# Fitting a minibinder to a LytTR domain

The target is a LytTR family DNA-binding domain-containing protein from Fructilactobacillus sanfranciscensis, and the binder is a 64-residue miniprotein. All the structures and outcomes here are predictions from modelling, with no experiments behind them.

Target sequence: MLFLPQIVRFYTENGAVICETDNQHHYRIKERIYFLHNQLPKEMFLQISSAEIVNINKIDYFSLSKAGRYQINLTNGTLTYVSRRFVKTIKEDLS

Starting design: MSKKKIKKVIINFYDKKSGSWKEVEITPPSTPSDLKILLSKASILRKLIKKYGKNGEVNIRIIL

Structure prediction before any mutation:
């Protein structure tokens, strides 16, 4: 059983949900992203697209350029992106 | 459990007047310190992009 603070993100690849850890281990998860989003602590995990959830405590920095998408750099070296649609969803979750 | 506070926001932009890249650092309380709050107020980031990017390129980094 994986310990939540070790988890960097959940993402979807070839129809499977994958849990990635600090040590860059990858585990196949039976649950879907929407279910994980509903069950995981909101103060620790942030959904950034329909296919990906990141651990807020594992974000090194978040960046945005004039023409670019919102970029997340994770502590284990993984680079990922926030969908523009999900920026609006983050606002709704807070209100 | 743990909450991640924004340590600083760094803006790198091209300053046409000097012909060079400049850097500005913004810290709380000048910005929301909570990442989710800052993202939920997308107008803040959009205004910064407009302000610093009007004469060229701009990149904003939010350091956690």
């Amino acid at each position: 059983m994986l310990f939540l603070p070790q988890i960097v993100r959940f993402y979807t690849e070839n129809g499977a949900v994958i849990c990635e850890t600090d040590n860059q281990h990858h585990y196949r998860i039976k649950e879907r992203i929407y279910f994980l989003h509903n069950q995981l602590p909101k103060e620790m995990f942030l959904q950034i697209s329909s296919a990906e959830i990141v651990n807020i405590n594992k974000i090194d920095y978040f960046s945005l350029s004039k023409a670019g998408r919102y970029q997340i750099n994770l502590t284990n070296g993984t680079l990922t992106y926030v969908s523009r649609r999900f920026v609006k969803t983050i606002k709704e979750d807070l209100s | 459990m743990s909450k991640k506070k924004i340590k600083k926001v760094i803006i790198n932009f091209y300053d046409k007047k000097s012909g060079s890249w400049k850097e500005v650092e913004i810290t709380p309380p000048s910005t929301p310190s909570d990442l989710k709050i800052l993202l939920s107020k997308a107008s803040i980031l959009r205004k910064l992009i407009k302000k610093y990017g009007k004469n060229g390129e701009v990149n904003i980094r939010i350091i956690l």

The binder lays its third strand alongside a target strand. Binder Ile60, Ile62 and Leu64 make backbone hydrogen bonds with target Leu64, Phe62 and Asp60, respectively. From the binder's first helix, Leu39 rests against target Phe62, Tyr70 and Ile90, while Lys36 reaches target Leu46, Ile56 and Leu94. At the far end of the strand pairing, the backbones of binder Gly53, Gly56 and Val58 hydrogen-bond to target Lys66.

Each step mutates the best design so far and is compared with it. Mutations always refer to the binder.

1. What happens with the loop mutations A42L, S43D and L64I? Result: The design ranks far lower, with no reliable binding mode. Binder Ala42 only grazed target Val87 and Ser43 had no steady partner, while Leu64 touched target Ile59 and bonded to Asp60. Any of the three mutations could be responsible.

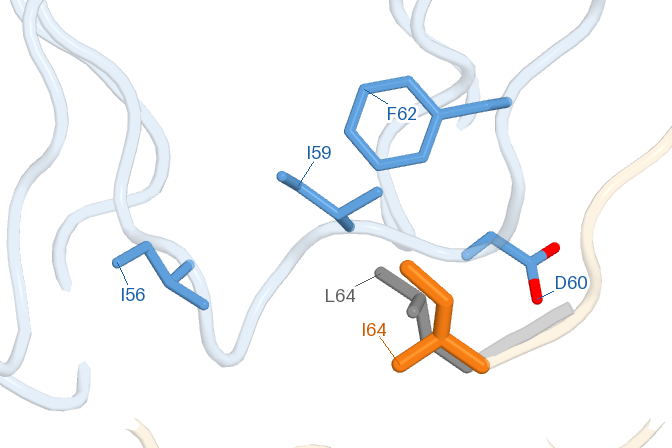
L64I near target Ile56, Ile59, Asp60 and Phe62, with the old side chain gray, the new one orange and target residues blue. Each close-up shows one of several predicted models, with close polar atoms joined by dashes; the text counts only contacts that most of the models share.

2. How does S43D fare alongside I63F in the third strand? Result: The pair is computed to be unfavorable. Binder position 43 still has no steady partner, and Phe63 leans on target Tyr61 as isoleucine did, so the contacts don't explain the decline.

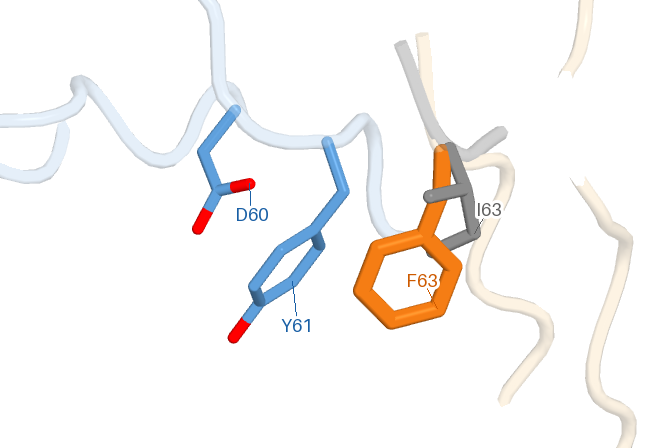
I63F beside target Asp60 and Tyr61.

3. What about G53A in the second helix, with I62V and L64A at the binder's tail? Result: This is a much poorer predicted binder, and its placement is uncertain. The original residues hydrogen-bonded to target Lys66, Phe62 and Asp60. Trimming two side chains may remove hydrophobic cover from the strand pairing, though the glycine could matter too.

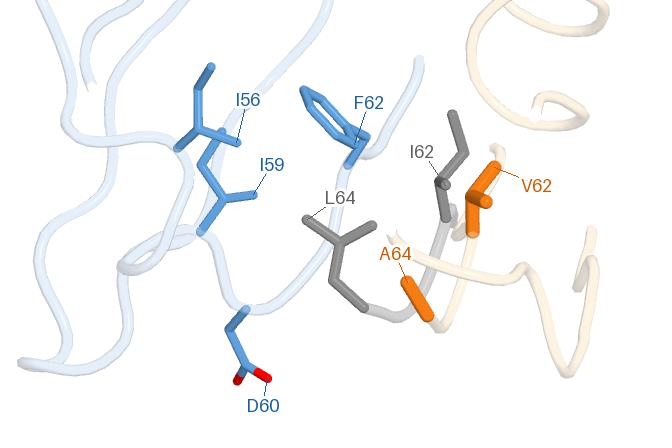
I62V and L64A with target Ile56, Ile59, Asp60 and Phe62.

4. Do the loop mutations K4M and E57K help? Result: They rank lower. Binder Met4 keeps lysine's contact with target Ile56 but loses Asn57. Glu57 brushed target Lys66, whereas its replacement has no steady partner, perhaps because like charges repel. Binder Ile60 gains side-chain contact with target Leu64, evidently too little to compensate.

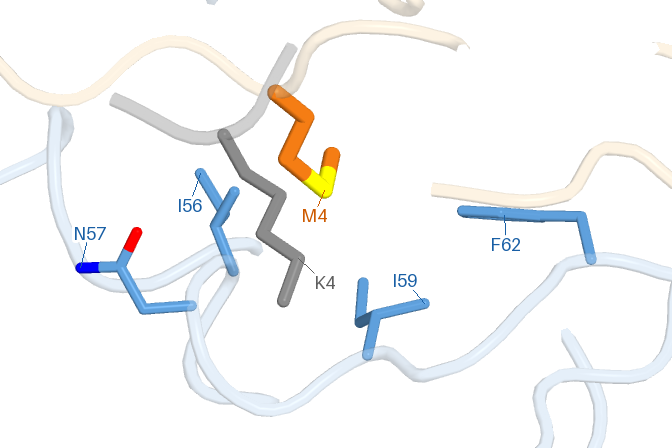
K4M near target Ile56, Asn57, Ile59 and Phe62.

5. What does K36M in the first helix do, together with I63V? Result: The variant is a poorer predicted binder. Binder Lys36 hydrogen-bonded to the backbone of target Lys42 and touched Leu46, Ile56 and Leu94; methionine, lacking the amino group, keeps only Leu94. The shorter Val63 merely skims target Asp60 and Tyr61. Both losses plausibly contribute.

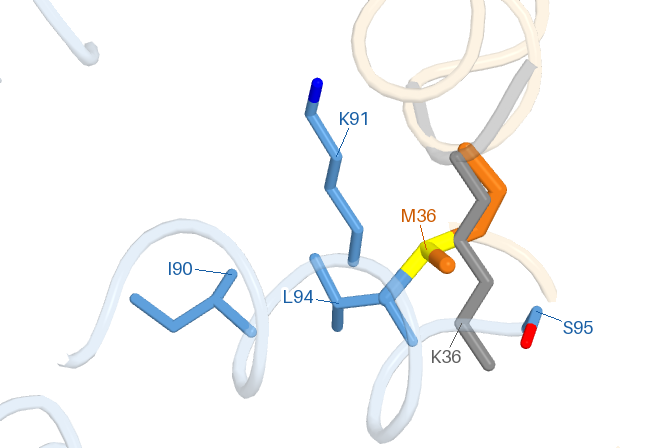
K36M near target Ile90, Lys91 and Leu94, with the old binder laid onto the new pose.

6. How do S43D and I63F behave when V58F joins them? Result: The trio is computed to be strongly unfavorable and cannot be placed with confidence. The other two mutations kept a defined pose in step 2, which points to Phe58 as the added burden. Its ring may fit poorly where valine sat against target Lys66.

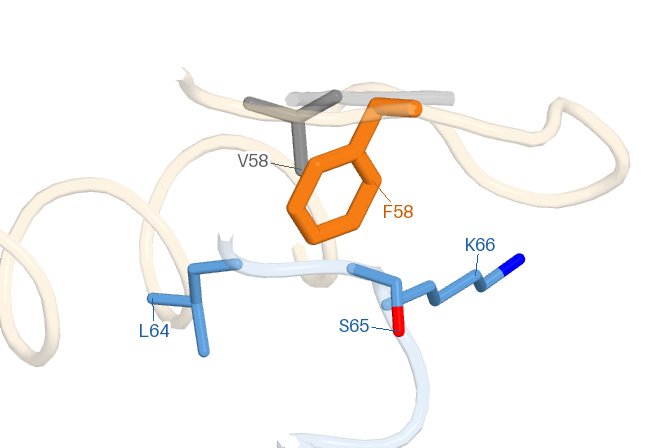
V58F beside target Leu64, Ser65 and Lys66.

7. What comes of M1R at the N terminus and E57Y in a loop? Result: The design ranks lower. Binder Met1 lay against target Met44 and Glu57 grazed target Lys66, but neither replacement finds a lasting partner. Target Lys66 also loses its hydrogen bond from binder Gly53 and its side-chain contact with Val58, suggesting that this end of the interface loosens.

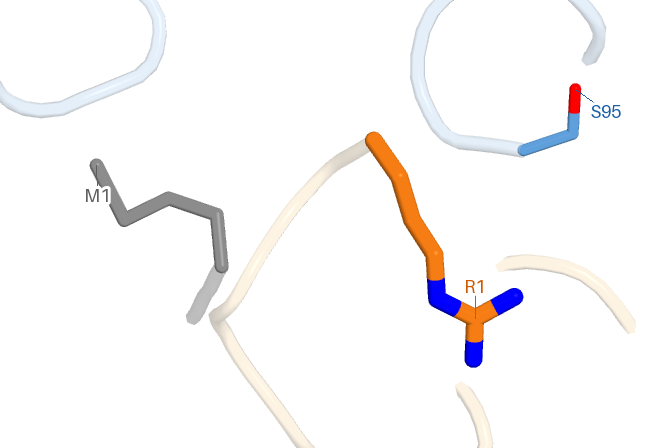
M1R and target Ser95, with the old binder laid onto the new pose.

8. How does the combination K36R, S40Y and V58S perform? Result: It is a far poorer predicted binder, with no dependable pose. Binder Lys36 reached target Lys42 and Leu94, Ser40 met target Lys91, and Val58 met target Lys66. Larger residues may crowd the first two sites, while serine gives up hydrophobic surface at the third.

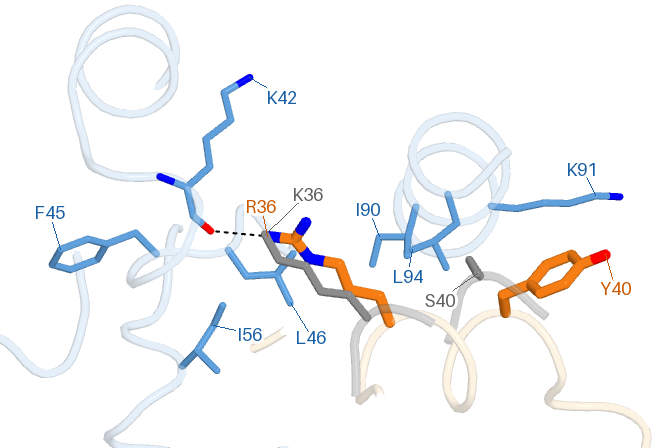
K36R and S40Y among target residues including Lys42, Leu46, Lys91 and Leu94.

9. What about L39F in the first helix, paired with I63F? Result: The pair ranks higher and becomes the best design so far. Binder Phe39 keeps leucine's contacts with target Phe62, Tyr70 and Ile90 and adds Val87, while binder Leu45 now meets target Leu64. Phe63 stays on target Tyr61. A larger ring plausibly fills the hydrophobic patch better, although L39F is not tested alone. Both mutations carry forward.

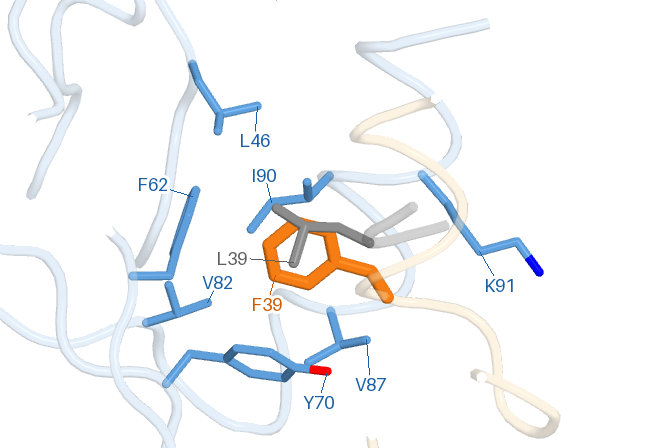
L39F among target residues including Phe62, Tyr70, Val87 and Ile90.

10. What happens with F39H and the strand mutation R61Q? Result: The outcome is computed to be very unfavorable, and the binding mode becomes unclear. Histidine puts a smaller, polar ring where binder Phe39 met a largely hydrophobic surface. Glutamine shortens the side chain that lay along target Tyr61. Either could hurt.

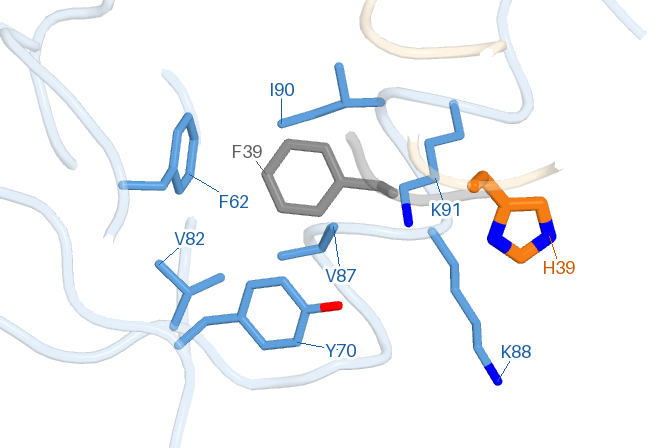
F39H among target residues including Phe62, Tyr70, Val87 and Ile90.

11. Does K4T with I62Y change the picture? Result: This design ranks lower. The short binder Thr4 only just reaches target Ile56. Tyr62 preserves both backbone and side-chain contact with target Phe62, but binder Ile49 loses target Leu64. The bulkier tyrosine may shift the fit, though the threonine could also be the cause.

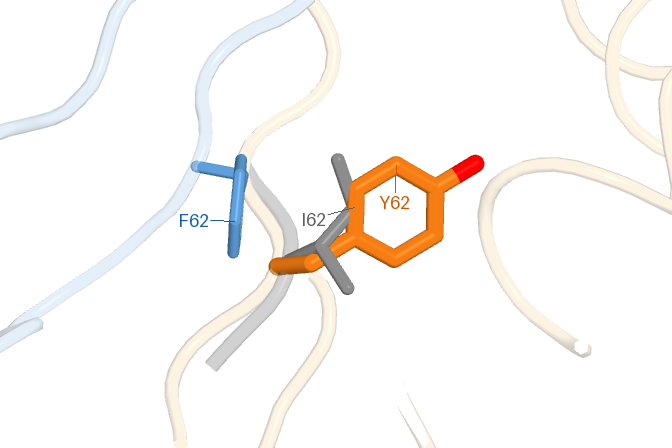
I62Y beside target Phe62.

12. How do R46F in the second helix and V58F and R61K in the third strand fare? Result: They give a much poorer predicted binder with no trustworthy placement. Binder Arg46 had no steady target partner, while Val58 and Arg61 touched target Lys66 and Tyr61. Phe58 is again a suspect, but it is not isolated here.

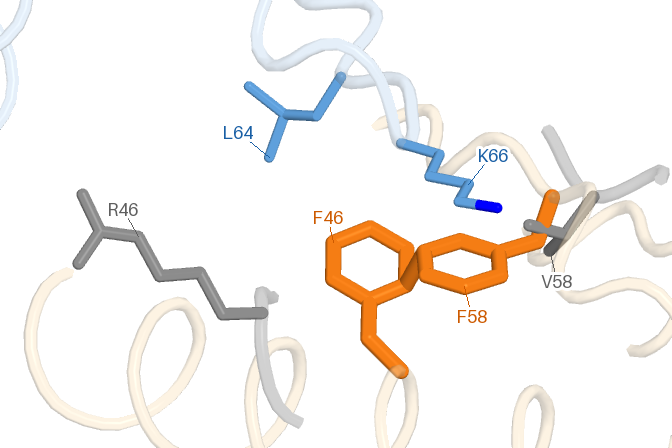
V58F and R46F with target Leu64 and Lys66.

13. What follows from F39Y, I62D and F63M? Result: The variant ranks lower and adopts a different pose. Binder Tyr39 leaves the hydrophobic patch for target Glu43 and Met44, while Asp62 and Met63 have no steady partners. Burying a hydroxyl or a charge against target Phe62 is probably costly, which could explain the move.

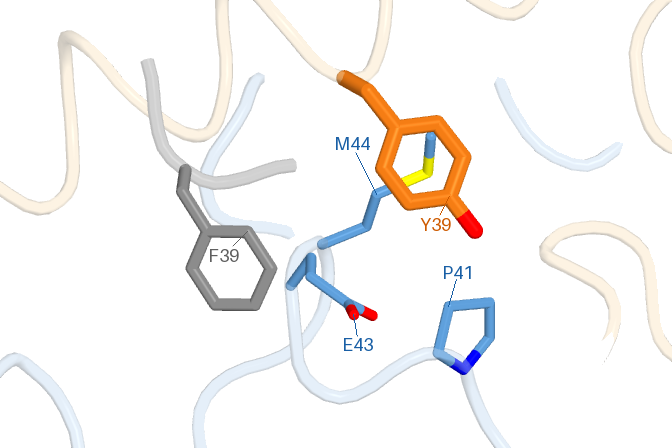
F39Y near target Pro41, Glu43 and Met44, with the old binder laid onto the new pose.

14. What do the loop mutations K3Q, S40T and G56A do? Result: They are computed to be highly unfavorable, leaving the pose unresolved. Binder Lys3 and Ser40 only brushed target Leu94 and Lys91, but the Gly56 backbone hydrogen-bonded to target Lys66. Glycine allows turns that alanine resists, so G56A is a plausible, unproven cause.

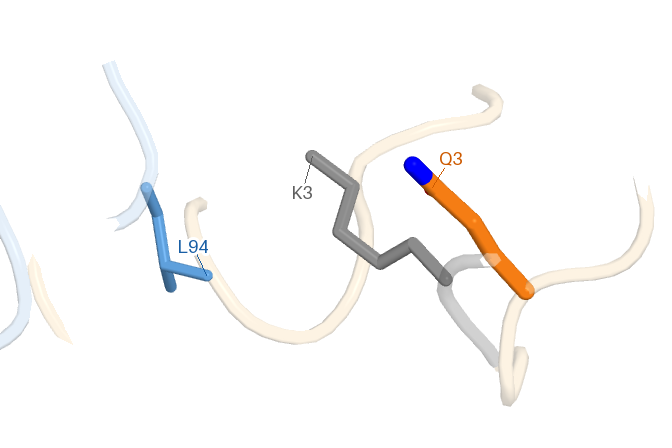
K3Q near target Leu94.

15. How about two methionines, I49M in the second helix and F63M in the strand? Result: The ranking is about the same, so neither is kept. Binder Met49 adds target Ser65 to its contacts with Leu64 and Lys66, and Met63 holds on to target Tyr61. Binder Phe39 loses target Ile90. Flexible hydrophobic side chains seem tolerable at both positions.

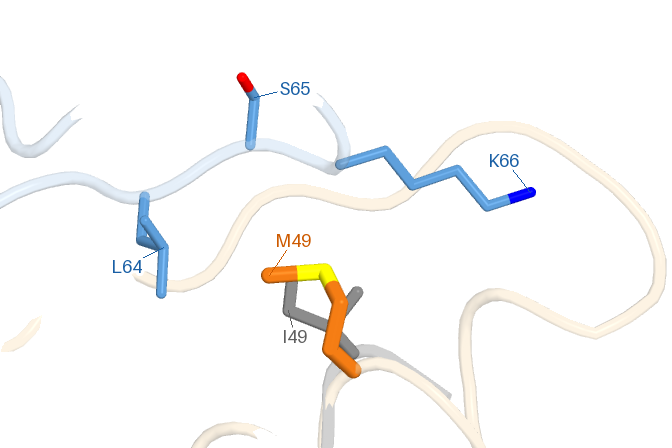
I49M beside target Leu64, Ser65 and Lys66.

16. What is the effect of S2A, L45M in the second helix and L64I at the C terminus? Result: This is a far better predicted binder, and all three carry forward. Binder Ile64 keeps target Ile59 and the backbone bond to Asp60 while adding Phe62, and binder Leu38 gains target Tyr70. Meanwhile, Ala2 loses a faint contact with target Glu43, and Met45 touches target Leu64 and Tyr70 more lightly than leucine did. Closer packing around the target's aromatic rings may explain the gain. No single mutation can claim it, and L64I also appeared in step 1 with different partners and the opposite outcome.

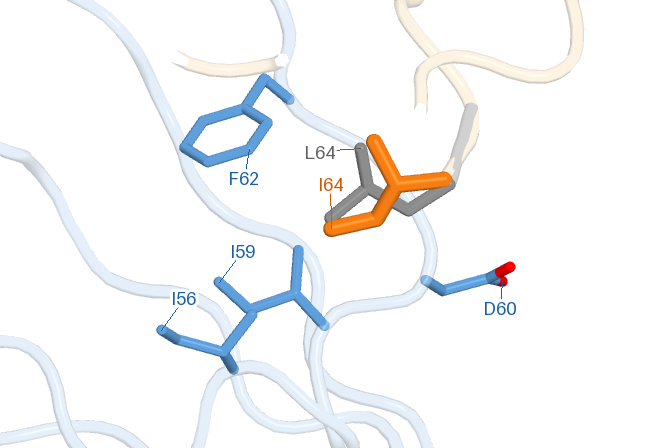
L64I with target Ile56, Ile59, Asp60 and Phe62.

17. How does the design respond to I49Q and the strand mutation I60Y? Result: It ranks much lower, and no convincing pose emerges. Binder Ile49 covered target Leu64, Ser65 and Lys66, and Ile60 paired with the backbone of target Leu64. A polar amide and a bulky ring may both suit this spot less well than isoleucine.

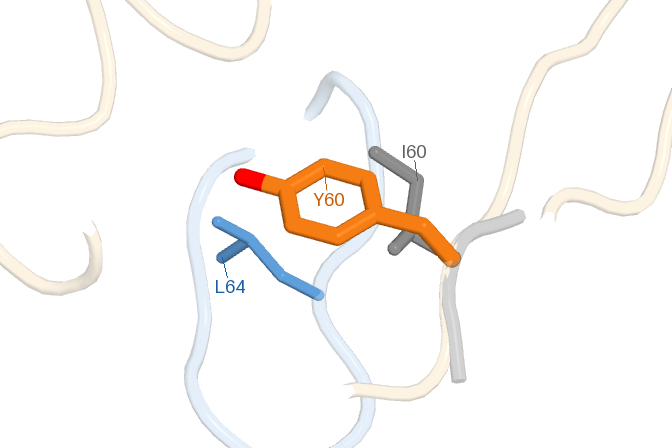
I60Y beside target Leu64.

18. What about N59R and F63K, both in the third strand? Result: The pair is computed to be strongly unfavorable, with the binder's position in doubt. Binder Asn59 lightly touched target Ser63, Leu64 and Ser65, and Phe63 rested on target Tyr61. Lysine gives up that aromatic pairing, and the added positive charges may sit poorly near target Lys66.

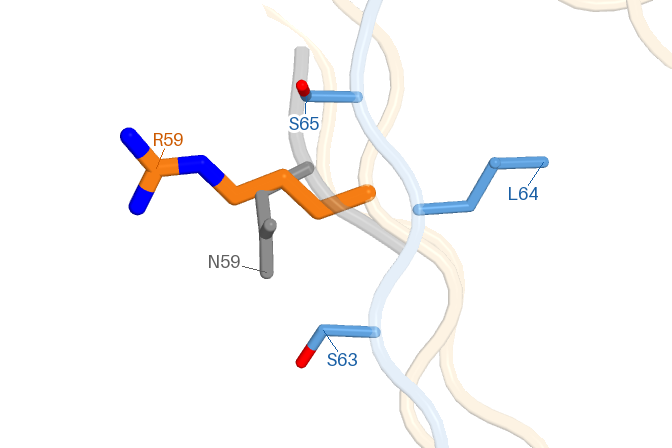
N59R near target Ser63, Leu64 and Ser65, with the variant laid onto the earlier design's pose.

19. How do V58F and R61K fare as a pair? Result: They rank far lower. Binder Phe58 touches target Ser65 as well as Lys66, and Lys61 keeps target Tyr61. However, binder Ile49 loses target Leu64 and Ser65, and Phe39 loses target Val87. The new ring may displace its neighbors, consistent with steps 6 and 12, though R61K could share the responsibility.

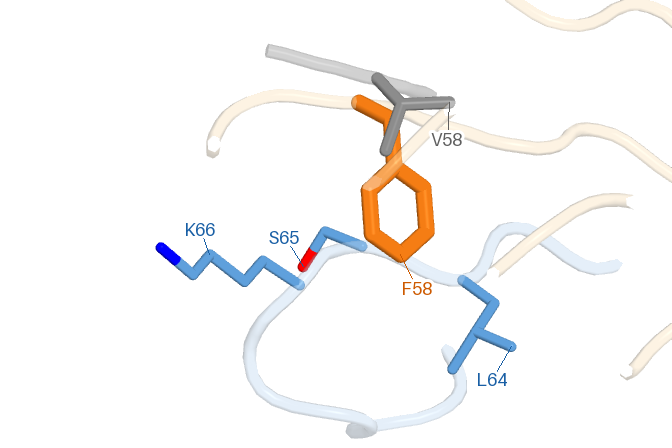
V58F beside target Leu64, Ser65 and Lys66.

The best design overall comes from step 16 and carries S2A, L39F, L45M, I63F and L64I. It ranks far higher than the start, and its interface is predicted with confidence.

Final design: MAKKKIKKVIINFYDKKSGSWKEVEITPPSTPSDLKILFSKASIMRKLIKKYGKNGEVNIRIFI

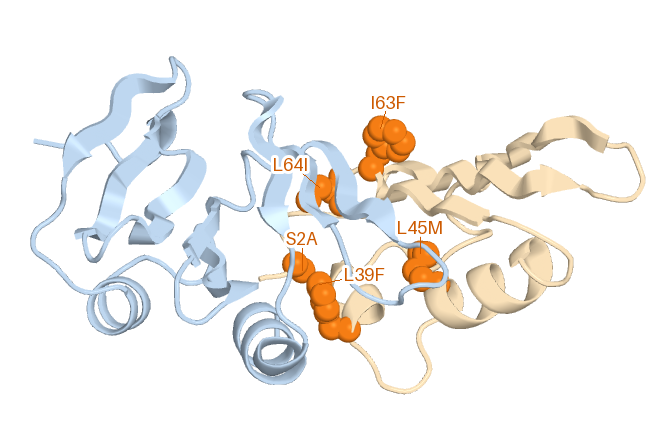
The final complex, with the target pale blue, the binder pale orange and side chains that differ from the start as orange spheres.

What does this target want from a binder? The predictions favor a paired strand backed by hydrophobic packing. Binder positions 60, 62 and 64 supply backbone hydrogen bonds to target Leu64, Phe62 and Asp60, and the best design has isoleucine at all three. Facing target Tyr61, the models favor Arg61 and a sizeable hydrophobic residue at 63, such as phenylalanine or methionine.

In the first helix, they favor Phe39 against target Phe62, Tyr70, Val87, Ile90 and Leu94, supported by binder Leu35, Lys36 and Leu38. Around target Lys66, they favor isoleucine or methionine at binder position 49, a compact Val58, and glycines at 53 and 56.

The predictions argue against polar rings at binder position 39, bulk at 58 and 60, and new charges in the pairing strand. Because every step combines mutations, these preferences are inferences from patterns across the variants.